Scientist: The target is a potato inhibitor I-type serine protease inhibitor from Salvia divinorum.

Target sequence: MQSSVDQLICRGKTSWPELLMKNGEEAAVVIESENPFVRAMVIKEGTPVSYIFSCNRVLVVVNECGNVISIPVVG

Starting minibinder: NNHIYRVYIIQEYKGETKPAEWETDSLEEAFNIVEEVVEGLRENGKKAKVEHKREGDRDIIYVRTKDMKFTFIIE

Here is the predicted structure of the unmutated complex.
């Protein structure tokens, strides 16, 4: 991966504000359909996560009902 | 017209703050993203209060519920 074009490392759409409060599993499908360079992972709020940034990951954080409680973003 | 509007989003939830960014070449779409967040909250039974103010060349929109606060900055 070439570092000279760092702003191009995260390709495609990087944020999904429109998915707030939607079903998390459905949101993950939409995210992967809209950005083929990422994997969407549904996790429950409070789950410990790595602080290492990744351009290929979107964490879909859900409440106990499975609804998205945080705007999904690449990272 | 090749202007890109940036939507900076700051979400506060349970004492934590999460930034997000979104962009578009349409001012109407920039405001639509705010409406989509508000609709998601209301569809989930939350009473969302919206306040819009303009500061110079940017719009600032606050969306508040009992447990979530969003600040949108469109420029």
């Amino acid at each position: 991966m070439q570092s000279s074009v760092d702003q191009l490392i995260c390709r495609g759409k990087t944020s999904w504000p429109e998915l707030l409060m939607k079903n998390g599993e459905e949101a993950a499908v939409v995210i992967e359909s809209e950005n083929p360079f990422v994997r969407a992972m549904v996790i429950k709020e409070g789950t410990p996560v790595s602080y290492i940034f990744s351009c290929n990951r979107v964490l879909v954080v859900v409440n106990e009902c499975g609804n998205v409680i945080s705007i999904p973003v690449v990272g | 017209n090749n202007h890109i509007y940036r939507v900076y989003i700051i979400q506060e939830y349970k004492g934590e703050t999460k930034p997000a960014e979104w962009e578009t070449d349409s001012l109407e779409e920039a405001f639509n993203i705010v409406e989509e967040v508000v609709e998601g909250l209301r569809e989930n039974g939350k009473k969302a209060k919206v306040e819009h103010k303009r500061e110079g060349d940017r719009d600032i929109i606050y969306v508040r519920t009992k447990d979530m606060k969003f600040t949108f900055i469109i420029e």

Colleague: Every structure and binding outcome here is computed, not measured.

Scientist: Round 1 is V37A+M68F. The binder's helix residue V37 touches the target's P17, and its loop residue M68 touches I69. True or false: predicted binding is weaker than at the start.

Colleague: True, far weaker. No reliable bound arrangement emerges, and the two changes can't be separated here.

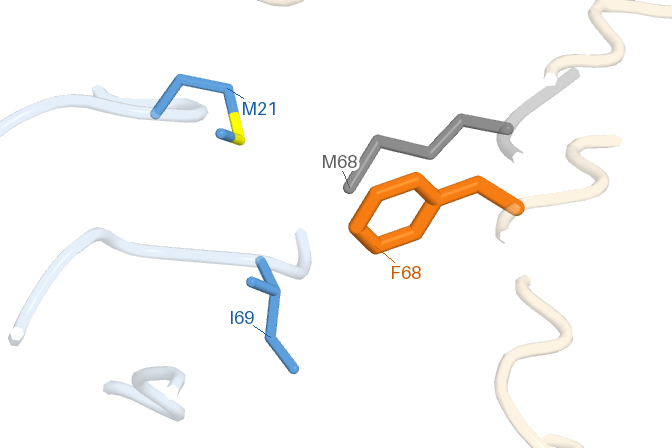
M68F near target M21 and I69, with the old side chain gray, the new one orange and target residues blue. Throughout, dashed lines are the polar contacts of just the one model drawn; the text follows the consensus of the predictions, so the two can differ.

Scientist: Q11, on the binder's first strand, hydrogen-bonds to the backbone of target I69 and I71. Would Q11F lose grip in the model?

Colleague: Yes, drastically, with no dependable placement. Phenylalanine can't replace the amide's hydrogen bonds, which probably anchor this strand.

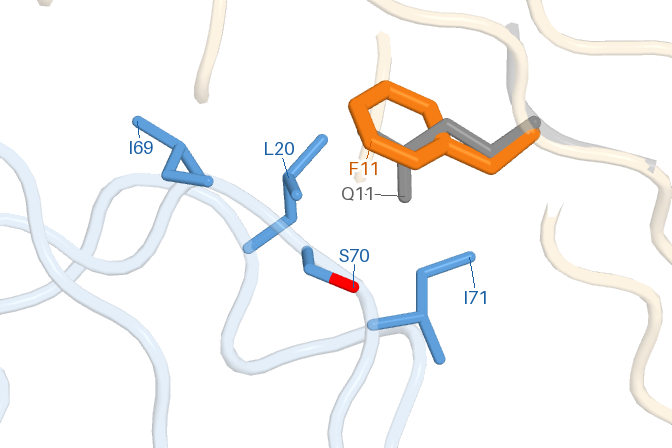
Q11F overlaid on the earlier pose, near target I69, S70 and I71.

Scientist: E16, on the second strand, has no lasting target contact. Does E16R make a better or worse predicted binder?

Colleague: Neither. Arginine finds no steady partner either, so the start remains the current lead.

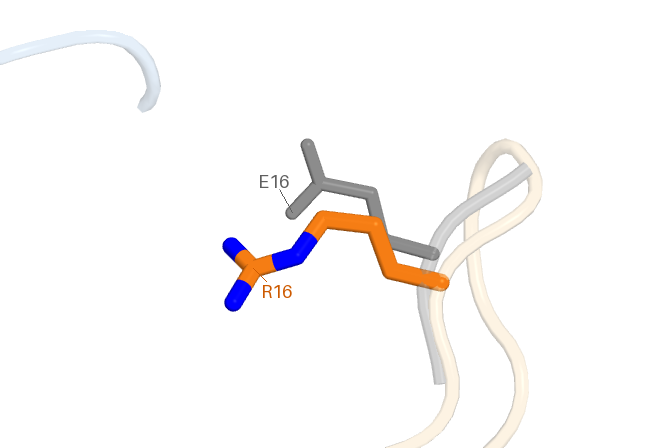
E16R, with no target residue close enough to draw.

Scientist: W22, on that strand, rests against target P17. Classify W22V as affinity-enhancing, affinity-reducing or neutral.

Colleague: Predicted to be enhancing, and it becomes the current lead. Valine keeps the P17 contact, though binder N44 loses its hydrogen bond to N67. A smaller aliphatic group may fit the proline ring more comfortably.

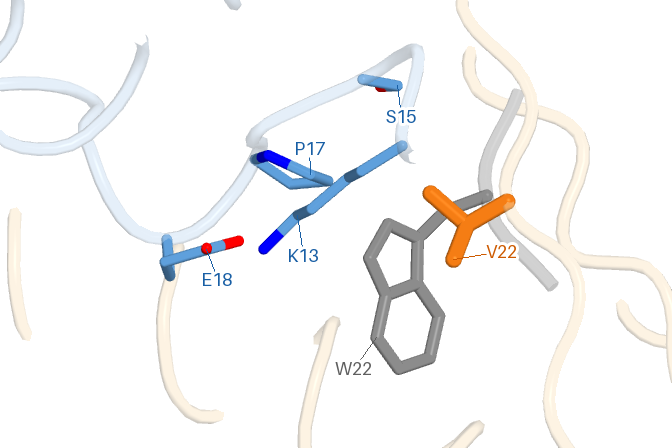
W22V beside target S15, P17 and E18.

Scientist: Next is K14R+F70W. Loop residue K14 forms a salt bridge with target E45, and strand residue F70 contacts L20 and I71. True or false: modelled binding weakens.

Colleague: True, severely, and the docking becomes uncertain. Arginine keeps the charge, so crowding by tryptophan is my guess, but neither change is isolated.

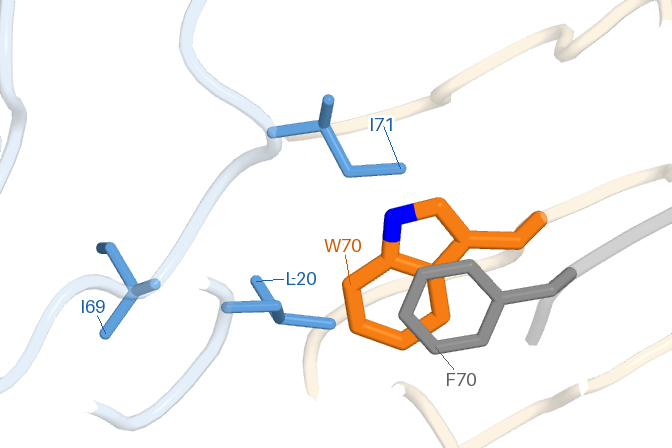
F70W near target L20, I69 and I71.

Scientist: Helix residue L41 lies against target L20 and M21. Would L41Q loosen the predicted grip?

Colleague: Yes, greatly, leaving no trustworthy complex. A polar amide probably suits those greasy side chains poorly.

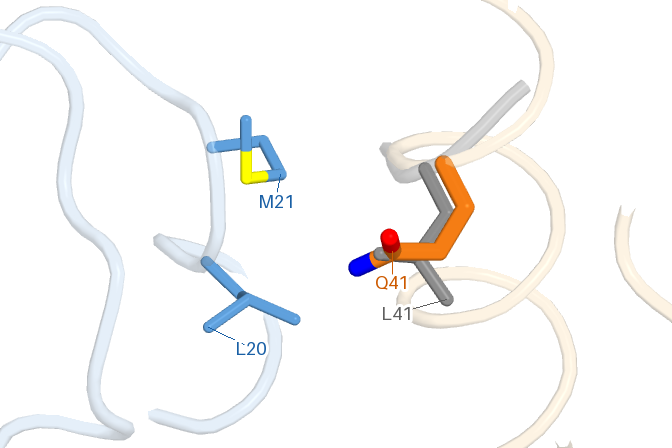
L41Q overlaid on the earlier pose, beside target L20 and M21.

Scientist: Q11Y+M68Q replaces the glutamine bonded to the target's backbone and the methionine touching I69. Better or worse?

Colleague: Far worse in the prediction, with no settled binding mode. Losing Q11's amide could suffice, as in round 2, so M68Q's share is unknown.

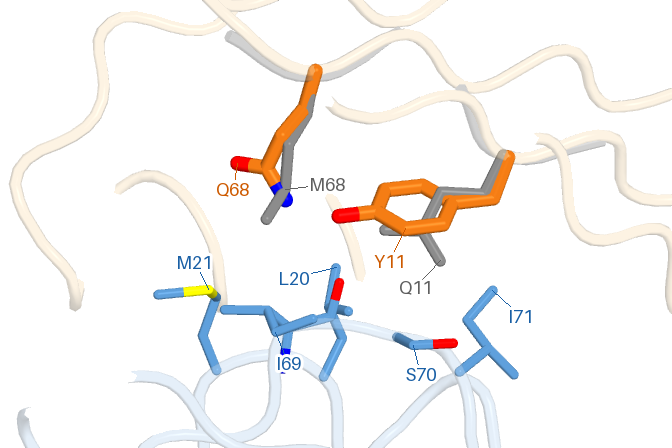
Q11Y+M68Q overlaid on the earlier pose, near target M21, I69 and I71.

Scientist: Strand residue K18 hydrogen-bonds to target S70 and the I71 backbone. How would you classify K18Y?

Colleague: Neutral, as computed, so it isn't kept. Tyrosine leans on S70 instead. Binder Q11 and A20 gain contacts with S70 and I71 respectively, while Q11's bond to I71 and F70's contact with it disappear. Gains may offset losses.

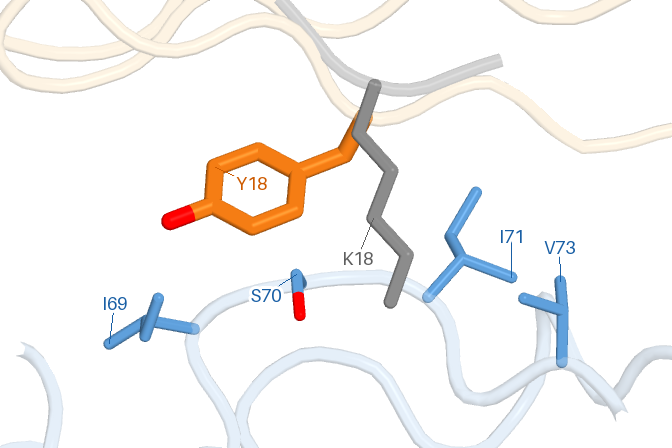
K18Y near target S70, I71 and V73.

Scientist: Now Y13S+N44E. In the current lead, strand residue Y13 touches target I69 and hydrogen-bonds to E45. Helix residue N44 touches M21 and bonds to its backbone. True or false: predicted affinity falls.

Colleague: True, steeply, with no credible placement. Serine covers less surface, and glutamate can't donate a hydrogen bond. Either could matter.

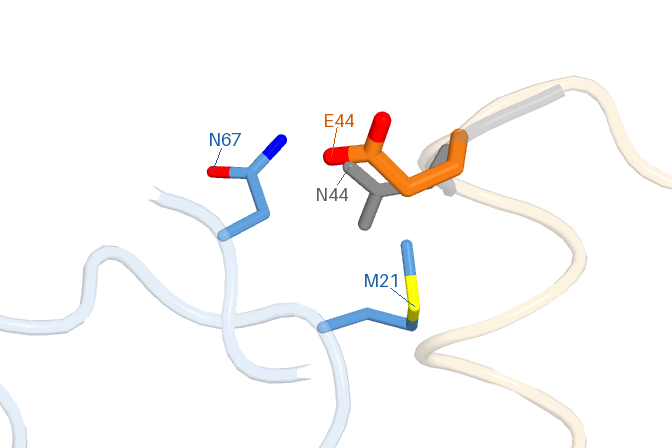
N44E overlaid on the earlier pose, near target M21 and N67.

Scientist: In E16R+P19L, both on the second strand, E16 has no steady partner and P19 only grazes target V73. Would the grip loosen?

Colleague: No, it is predicted to tighten, making this the current lead. R16 stays unpartnered and L19 still just brushes V73. Elsewhere, binder Q11 settles against I71, K18 trades its S70 bond for contact with V73, and N44 regains N67. Replacing proline may relax the strand, but P19L is never tried alone.

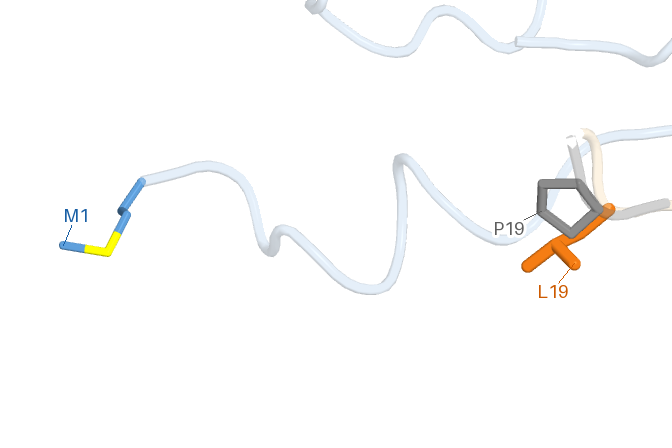
P19L with target M1.

Scientist: N32S+V37A alters a helix residue with no stable contact and the valine on target P17. Better or worse?

Colleague: Much worse, by prediction. The binder shifts, and A37 meets I71 instead. Despite new contacts elsewhere, binder I9 leaves P17 and Q11 loses I71. S32 remains unengaged, so I suspect the alanine.

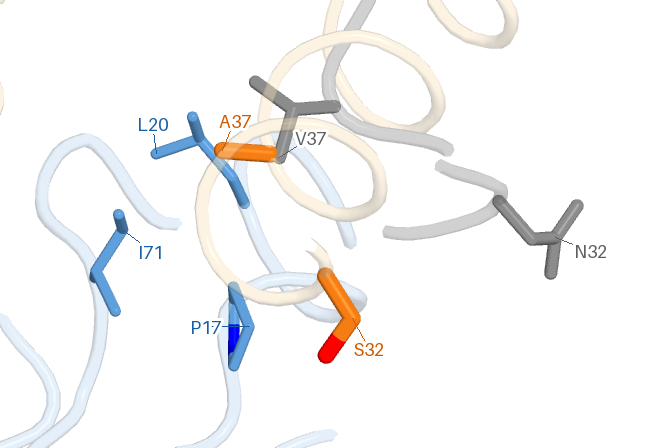
N32S+V37A, with target P17, L20 and I71.

Scientist: Classify E23F+K46M. Strand residue E23 makes no regular contact, and loop residue K46 lies on target M21.

Colleague: Predicted neutral, and not adopted. F23 stays unengaged, and M46 keeps the M21 contact, which perhaps needs only a long nonpolar stretch.

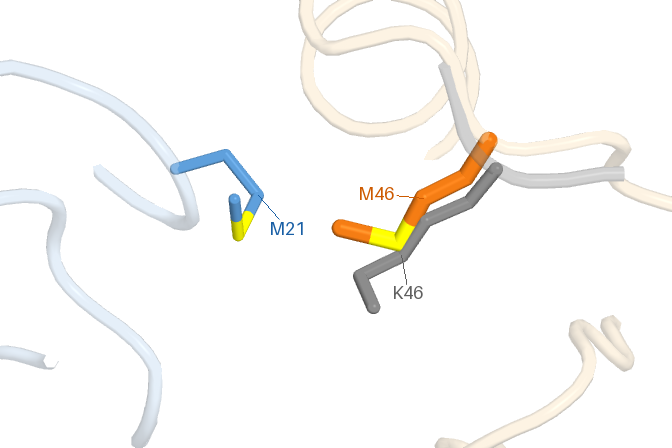
K46M beside target M21.

Scientist: Q11F+F70K replaces the backbone-bonding glutamine and the ring against target L20 and I71. True or false: computed binding weakens.

Colleague: True, sharply, with no convincing complex. Q11F is already damaging alone, so the cost of a charge in this nonpolar patch is unknown.

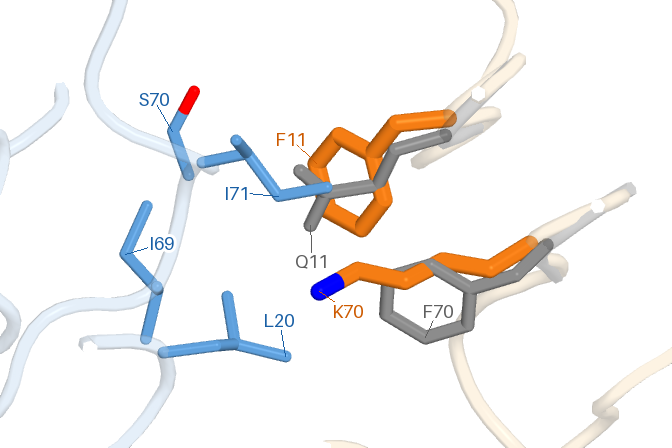
Q11F+F70K overlaid on the earlier pose, near target L20, I69 and I71.

Scientist: Would V37A alone, trimming the valine on target P17, lose grip?

Colleague: Yes, the predicted loss is large. Again A37 meets I71, binder I9 leaves P17, and Q11 loses I71. New contacts, including R16 with target G46, don't compensate. Valine's bulk probably keeps the interface aligned, and its loss could explain rounds 1 and 11.

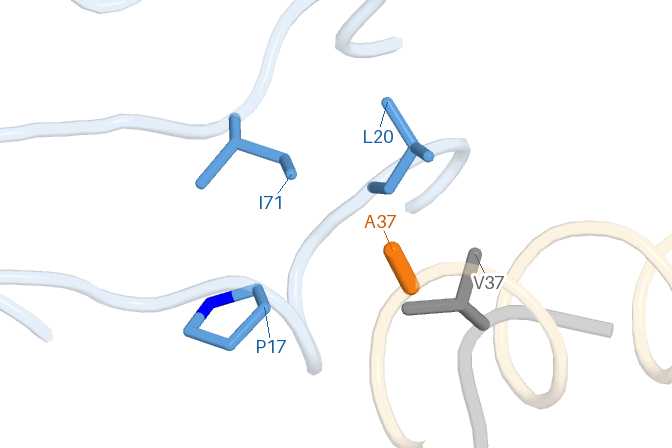
V37A near target P17, L20 and I71.

Scientist: Y13V+L19W changes the tyrosine touching target E45 and I69, and the leucine skimming V73. Better or worse?

Colleague: Far worse in the model. V13 keeps I69 but can't bond to E45, and W19 finds no lasting partner. Binder K18 swaps V73 for S70, I9 loses I71, and Q11 loses its I69 bond. Either change might unseat the strands.

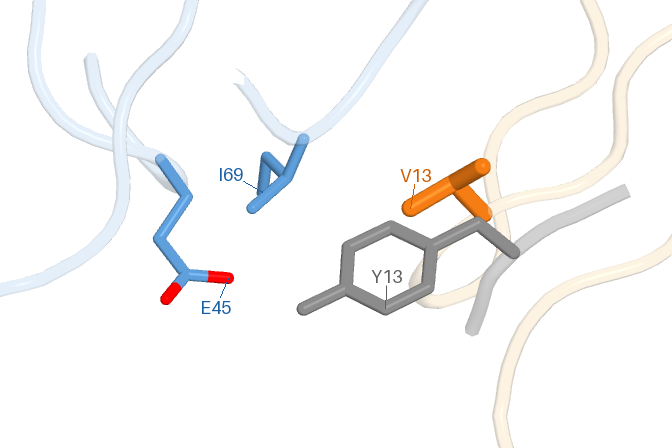
Y13V near target E45 and I69.

Scientist: Classify Q11S+K18E. Q11 bonds to the backbone of target I69 and I71, and K18 now rests on V73.

Colleague: Strongly affinity-reducing in the prediction, with the placement unresolved. Serine is probably too short to replace glutamine's bonds, though K18E may contribute.

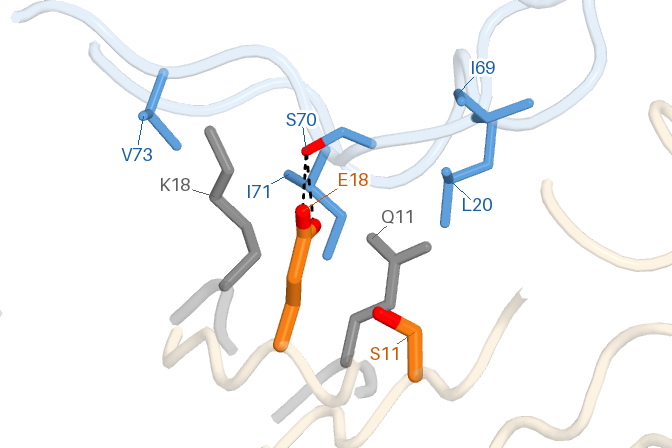
Q11S+K18E near target I69, S70, I71 and V73.

Scientist: In V22L+G40N, V22 touches target P17, while helix residue G40 hardly reaches L20, M21 and K22. True or false: predicted binding weakens.

Colleague: False, it strengthens, giving a new current lead. L22 keeps P17, and N40 hydrogen-bonds to the backbone of target E18 and L20, though N44 loses N67 again. The new bonds plausibly help, but the changes aren't separated.

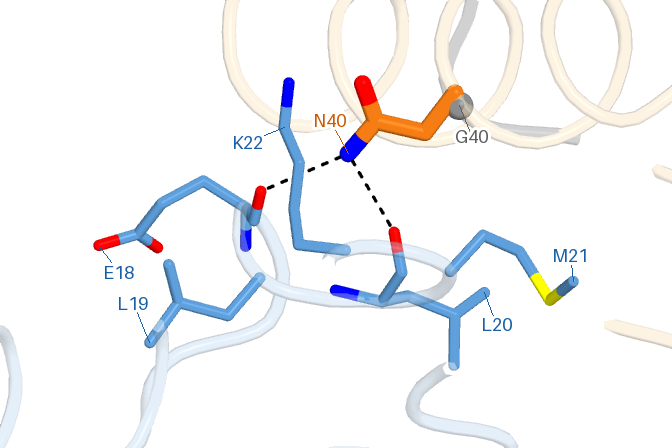
G40N beside target E18, L20, M21 and K22.

Scientist: Which design is best overall?

Colleague: That one, carrying E16R+P19L+W22L+G40N. It has a confidently modelled interface and is predicted to bind far better than the start.

Final sequence: NNHIYRVYIIQEYKGRTKLAELETDSLEEAFNIVEEVVENLRENGKKAKVEHKREGDRDIIYVRTKDMKFTFIIE

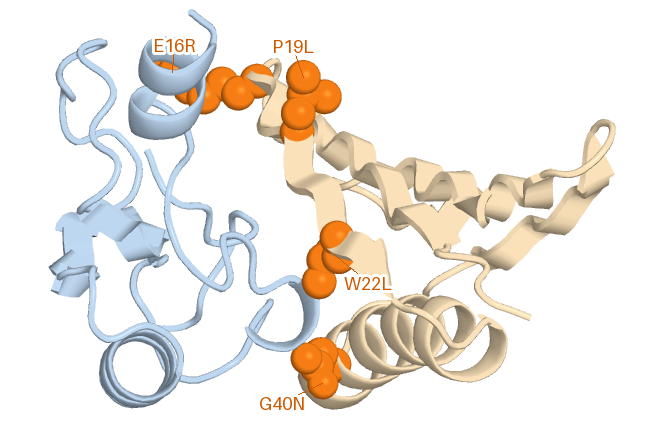
The final complex, with the target pale blue, the binder pale orange and changed side chains as orange spheres.

Scientist: What does this target want from a binder?

Colleague: The predictions favor nonpolar cover for its P17, L20, I69 and I71, supplied by binder I9, Y13, L22, I33, V37, L41, M68 and F70. Position 37 wants valine's bulk, 41 a hydrophobic side chain, and 22 an aliphatic one over tryptophan.

They also favor amides that reach the target's backbone: Q11 above all, and probably N40. Binder K14 pairs with E45 and E21 bonds to S15, though neither is tested alone. Positions 16, 18, 23 and 46 show some tolerance.

Avoid replacing Q11, shrinking V37 or making L41 polar. Treat changes at 13, 44, 68 and 70 cautiously, since their large predicted losses all come in combinations.